Client: The target is a PLAT domain-containing protein from Marchantiales: MAMASYGAYILAILSLFSTVLARDYCVYTIFVKTGYMPQAGTDSHISAEFFDAAGNTYKISNITEWGGSLMASNHDCFERNNLDLFTGIGECLDSPICGLHLTSDGSGDHHGWYCDYLEVTSACSMEHVPCSTHRFTVQQWLANDVYPYQLVAHRDDCPHMKHSSSRKTWA

The starting minibinder is: VSEALLRRRFSLEEIFALPEEDQDPVLRRQLEFQFEDQGVPPDPAVIAETAATQREYRRRLAQ

Predicted complex (target, then binder):
Amino acid sequence: MAMASYGAYILAILSLFSTVLARDYCVYTIFVKTGYMPQAGTDSHISAEFFDAAGNTYKISNITEWGGSLMASNHDCFERNNLDLFTGIGECLDSPICGLHLTSDGSGDHHGWYCDYLEVTSACSMEHVPCSTHRFTVQQWLANDVYPYQLVAHRDDCPHMKHSSSRKTWA
Amino acid sequence: VSEALLRRRFSLEEIFALPEEDQDPVLRRQLEFQFEDQGVPPDPAVIAETAATQREYRRRLAQ
């Protein structure tokens, strides 16, 4: 009985180590397409906040600093007609990403930005879950001086359930 | 793929300029560096899926 106690103790300690070392994380890969029209590129800092249908969020305050490490040191992100790739590690959401808050800080000499789309792919470290991908069609200026005169784009593709949809009679 | 290539750090642009047979091993190694730099244990399956997405980036650039 005492000999089994030592073995069980060691296994319990190893199990605790394994649990801590095997923490869940997600790798996010983000494609961002800048428009091809004149002046579409920006020197501003771009942030993104992703959300799921439950309202859980993952925020990236500066996409280039967060996930631009594999870009060349002289690579100008968010230049006219660019397709840029960002890759970073972060906490997983509880369900697939379906929403986006995309923000420019409006800084720099080229402060307007036309974003065509943003596509996020996530991969989880546990169980080899297939990549989950969502493309947000943005097709909007983030700029103070071009329509729609705002530095934010919001895209909500999440499924929503209405609380009380009694029989609706309108078309 | 040589050990010298696996010890270096590369940008994606530099990787895509390598001979085709070297690109995947070097790309996977760069992802391992990124995990190590952040103190996260590398997971080969996650790295494989991430590398596939980064190869899709190359494909889209060629369009």

Consultant: None of these binders has been made or tested, so every structure and outcome here is a prediction.

Client: What is your verdict on V40->G with T53->V in the binder?

Consultant: Unfavourable; predicted binding goes down. In the binder's loop, glycine gives up valine's packing against target Y25, and binder F35 loses that ring too. V53 keeps target T29 and F31 and adds T121, so the loop mutation is the likelier cause.

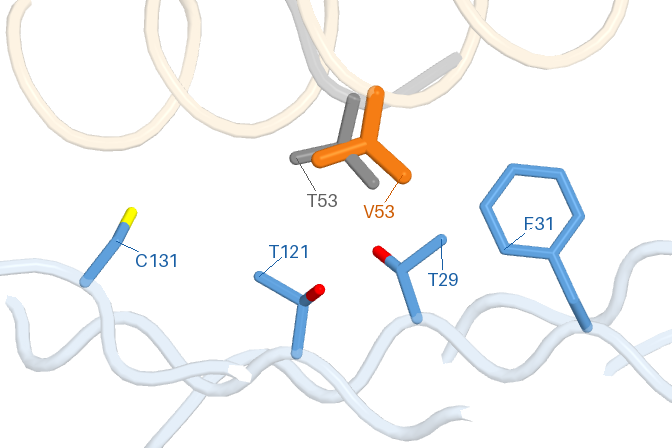
T53->V, with the old side chain gray, the new one orange, and target T29, F31, T121 and C131 blue. In every panel, a dashed line is a polar contact in that particular model; only those that persist from model to model count as bonds in the text.

Client: Do F10->A, L12->I, Q38->L and R60->V improve affinity?

Consultant: No, predicted affinity drops sharply against the starting design. Binder I12 and L38 keep the old contacts, and F10 only grazes the target to begin with. The conspicuous loss is in helix 4, where R60 lies against target F31 and L83 and forms a salt bridge with E119. Short, uncharged valine merely brushes L83.

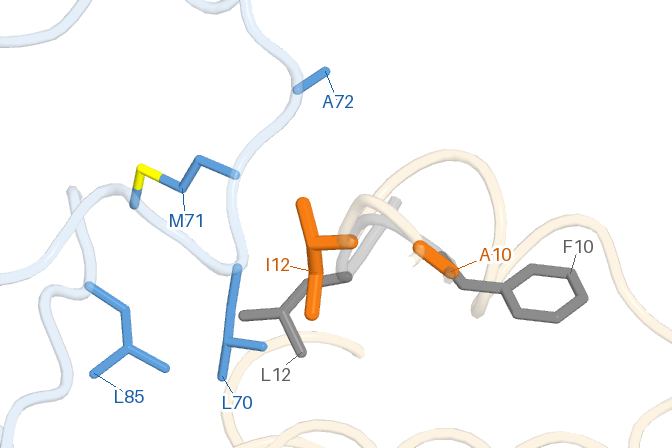
L12->I and F10->A beside target L70, M71, A72 and L85.

Client: Can Y57->H be regarded as beneficial?

Consultant: No, it is predicted to be highly detrimental. The binder's tyrosine, in helix 4, contacts target F31, M71, L83, D84 and L85. Histidine keeps the hydrogen bond to the L83 backbone but loses M71 and D84, suggesting that this mostly nonpolar patch needs the larger ring.

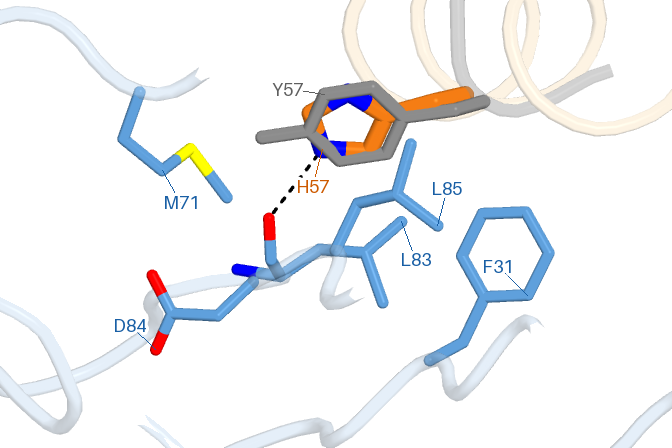
Y57->H among target F31, M71, L83, D84 and L85.

Client: Would Q54->H strengthen the binder's grip?

Consultant: Yes, it strengthens modelled binding, and this variant becomes the best design so far. Like glutamine, histidine at this helix 4 position rests on target L85 and hydrogen-bonds to T87. It also packs against T87, so the flat ring probably adds a closer fit without sacrificing the polar contact.

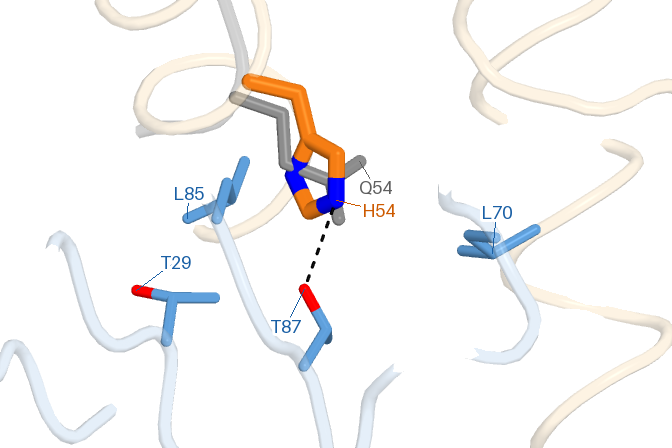
Q54->H near target T29, L70, L85 and T87.

Client: How do you judge V46->M with T50->Y, added to that?

Consultant: Unfavourable; computed binding falls. Both helix 4 side chains reach further, M46 to target Y25 and Y50 to target T29 and T87. However, binder Q34 loses its hydrogen bond to the T87 backbone. The added bulk may disturb the fit against the target's strands.

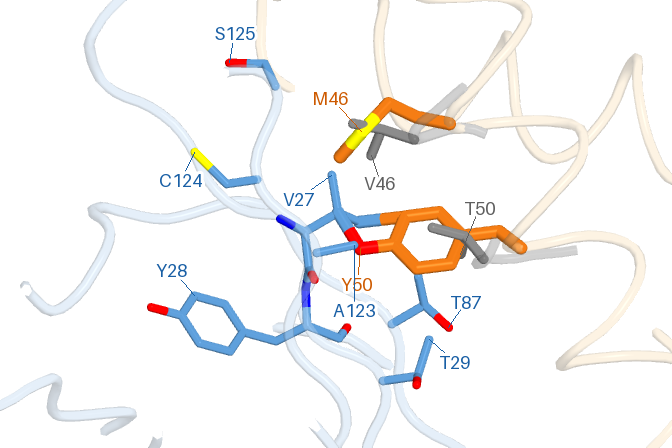
V46->M and T50->Y against target V27, T29, T87, A123, C124 and S125.

Client: Does affinity improve with L12->V and R60->F?

Consultant: No, it is expected to drop far below the best design so far. Binder V12 keeps the backbone hydrogen bond to target L70 and adds contact with M71. F60 retains target L83 but loses F31 and the E119 salt bridge, which again points to the missing arginine.

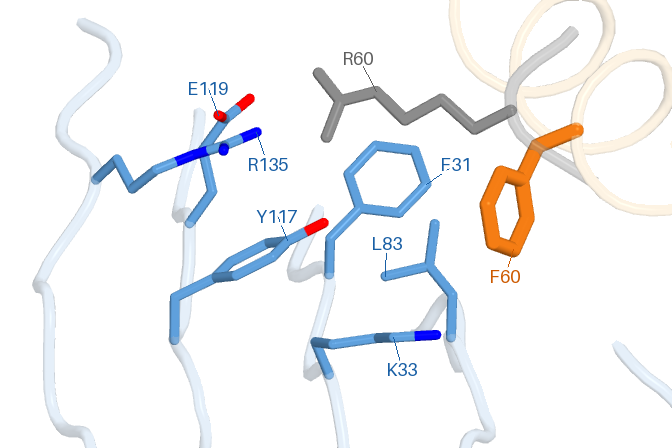
R60->F near target F31, L83, Y117, E119 and R135.

Client: Are L12->Y, D43->Q, T53->F and R60->H beneficial together?

Consultant: No, the prediction is strongly detrimental. Binder Q43 gains a hydrogen bond to target S125, but Y12 shifts its packing from target L70 to L85, and F53 trades target T29 and F31 for T121. H60 has no lasting contact at all. The blame cannot be assigned to any one mutation.

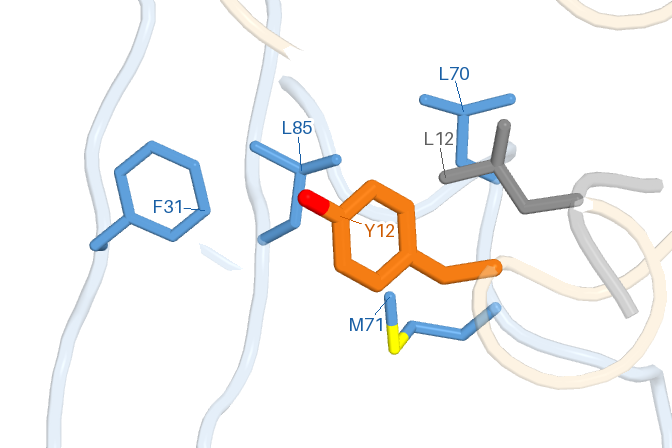
L12->Y beside target F31, L70, M71 and L85.

Client: Would Q34->F with E49->R tighten the grip?

Consultant: Yes, predicted binding strengthens, making this the best design so far. In helix 3, F34 exchanges a hydrogen bond to the target's T87 backbone for packing across T87, G88 and I89, where the absence of a side chain on glycine plausibly leaves room for a ring. R49 touches target A123 and C131, as glutamate does. Elsewhere, binder E13 gains hydrogen bonds to target A72 and H75, and binder V40 reaches I89. Neither mutation is isolated, so the credit belongs to the pair.

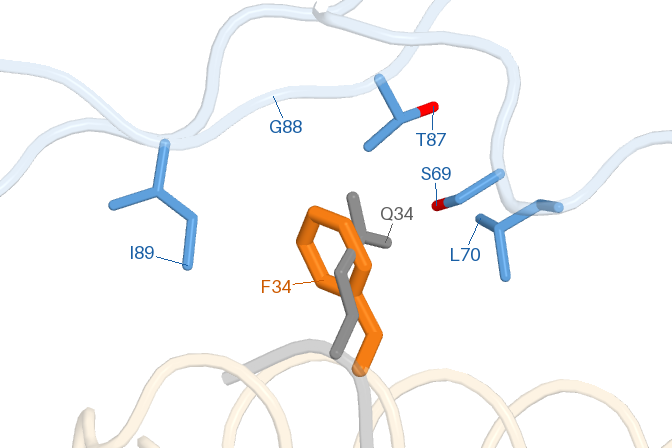
Q34->F beside target S69, L70, T87, G88 and I89.

Client: Building on that, what is the verdict on V40->S, V46->A, T50->L and L61->F?

Consultant: Very unfavourable; modelled binding goes far down. Binder S40 only skims target Y25 and I89, A46 lets go of target V27 and S125, and binder P41 loses its backbone hydrogen bond to Y25. L50 and F61 add no contacts. Shrinking both valines probably loosens the loop and the adjoining end of helix 4.

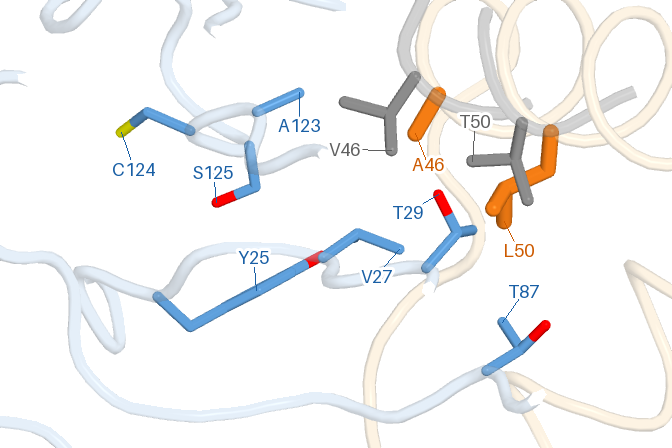
T50->L and V46->A near target Y25, V27, T29, T87, A123 and S125.

Client: Do R8->Q and E13->D raise affinity?

Consultant: No, predicted affinity is steady. Binder position 8 has no stable contact with either residue. In helix 2, the shorter D13 loses the hydrogen bonds to target H75 and the A72 backbone, apparently at little cost.

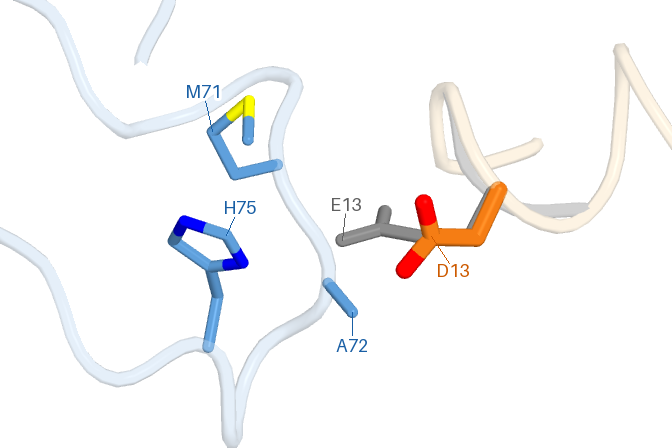
E13->D near target M71, A72 and H75.

Client: Can F10->H with E13->D be called beneficial?

Consultant: No, the pair is computed to be inconsequential. Neither ring at binder loop position 10 stays in contact with the target, and D13 again just brushes target A72.

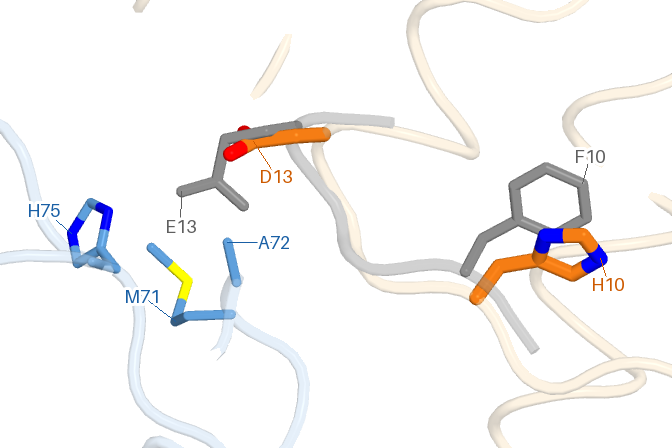
E13->D and F10->H with target M71, A72 and H75.

Client: Would F35->K and T53->S strengthen the hold?

Consultant: No, they weaken the predicted grip. Binder K35 hydrogen-bonds to target Y25 but leaves V27 and I89, while S53 hydrogen-bonds to target T29 but leaves F31. Binder H54 also loses its contact with target L70. The new polar bonds seem a poor exchange, and lysine's charge may sit badly beside this nonpolar surface.

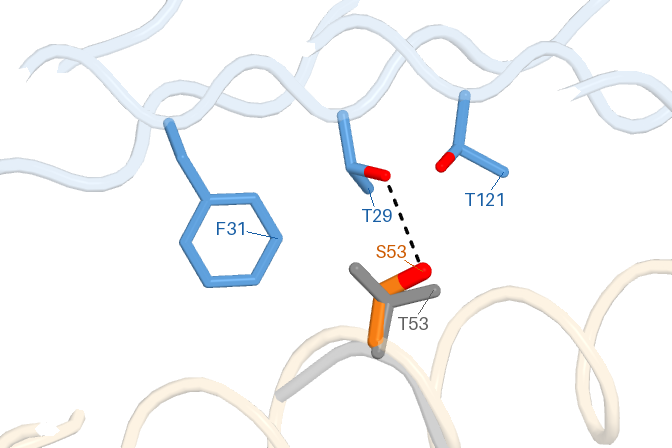
T53->S beside target T29, F31 and T121.

Client: What do you make of Y57->N with L61->Y?

Consultant: Unfavourable; expected binding goes down. Of the tyrosine's contacts, binder N57 keeps only target F31, losing even the hydrogen bond to L83. Binder Y61 and L12 now reach target L85, which may partly compensate, but a smaller residue at 57 again appears to leave the patch poorly covered.

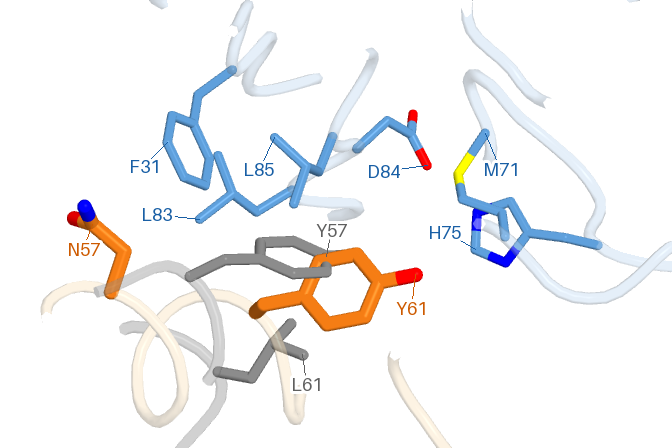
Y57->N and L61->Y among target F31, M71, L83, D84 and L85.

Client: Is affinity better with Q38->E, D43->N, T53->V and H54->Q?

Consultant: No, modelled affinity holds steady. Binder Q54 gives up packing against target L70 and T87, while N43 gains a hydrogen bond to the target's S125 backbone and V53 adds T121. E38 stays on target I89. The gains may offset the loss of the histidine.

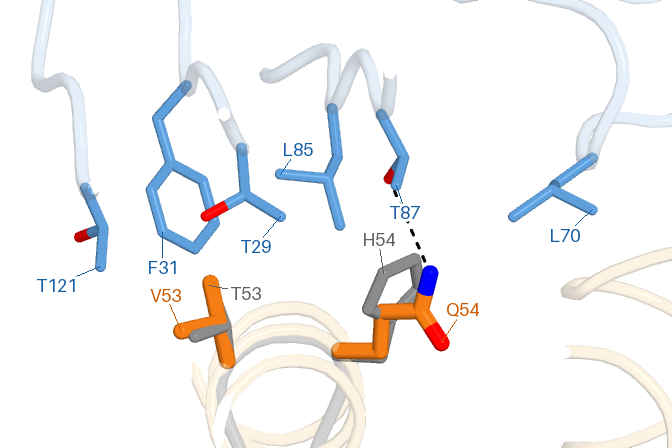
T53->V and H54->Q near target T29, F31, L70, L85, T87 and T121.

Client: Is E13->D beneficial by itself?

Consultant: No, it is inconsequential in the prediction. The hydrogen bonds to target A72 and H75 disappear, as does binder L12's contact with target M71, so these interactions seem to contribute little.

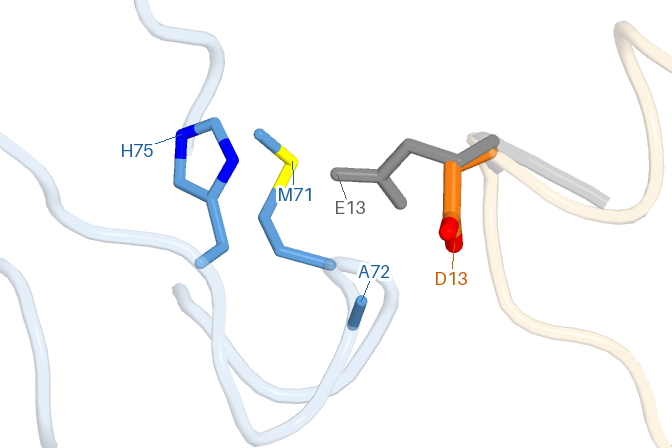
E13->D beside target M71, A72 and H75.

Client: Would E13->D, F35->L, Q38->H and V40->L strengthen the grip?

Consultant: Yes, computed binding strengthens, giving a new best design so far. Binder L40 reaches target R23 as well as Y25 and I89. L35 keeps only Y25, and H38 stays on I89. Binder P41 now packs against target Y25, while binder D43 makes a backbone hydrogen bond to it and touches S125. Since E13->D is neutral alone, the gain probably comes from the other mutations settling the loop around Y25, though their shares are unknown.

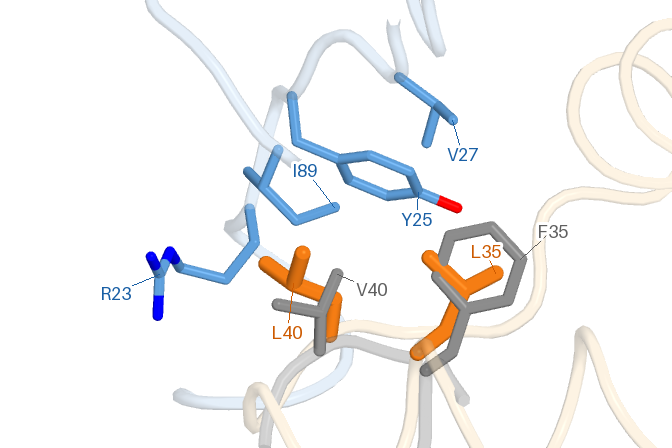
F35->L and V40->L against target R23, Y25, V27 and I89.

Client: Which design is best overall?

Consultant: That last variant, which is predicted to bind far better than the start, with a confidently modelled interface. It carries E13->D, Q34->F, F35->L, Q38->H, V40->L, E49->R and Q54->H: VSEALLRRRFSLDEIFALPEEDQDPVLRRQLEFFLEDHGLPPDPAVIARTAATHREYRRRLAQ

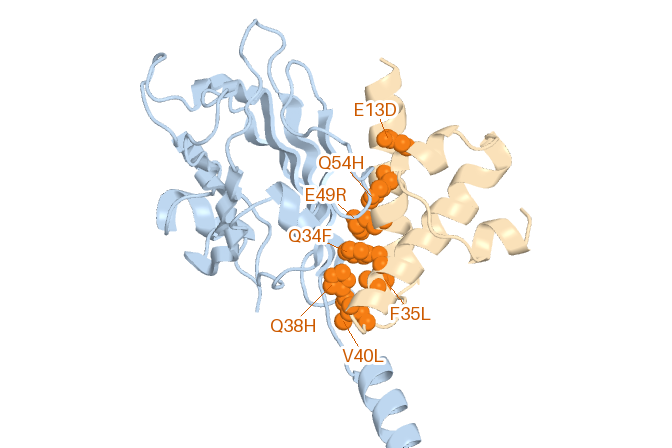
The final complex, with the target pale blue, the binder pale orange and side chains that differ from the start as orange spheres.

Client: What does this target want from a binder?

Consultant: The predictions favor a helix laid along the target's strands, with a large aromatic at 57 covering target F31, M71 and L83 to L85. At 54 they favor histidine, which both packs against target T87 and hydrogen-bonds to it. At 60 they favor arginine, pairing with target E119 despite the like charge of R135 nearby. Every variant replacing it fares far worse, though each has other mutations too.

They also favor nonpolar cover for the target's Y25 and T87 to I89: phenylalanine at 34, leucines at 35 and 40, and a loop whose backbone bonds to Y25. That evidence comes from combined mutations, as does the support for R49 and for keeping valine at 46. The backbone bond from binder position 12 to target L70 survives every substitution tried there, while positions 8, 10 and 13 appear tolerant.

The changes to avoid are smaller residues at 57 and, less certainly, losing R60, tiny residues at 40 or 46, lysine at 35, and added bulk at 46 and 50 together.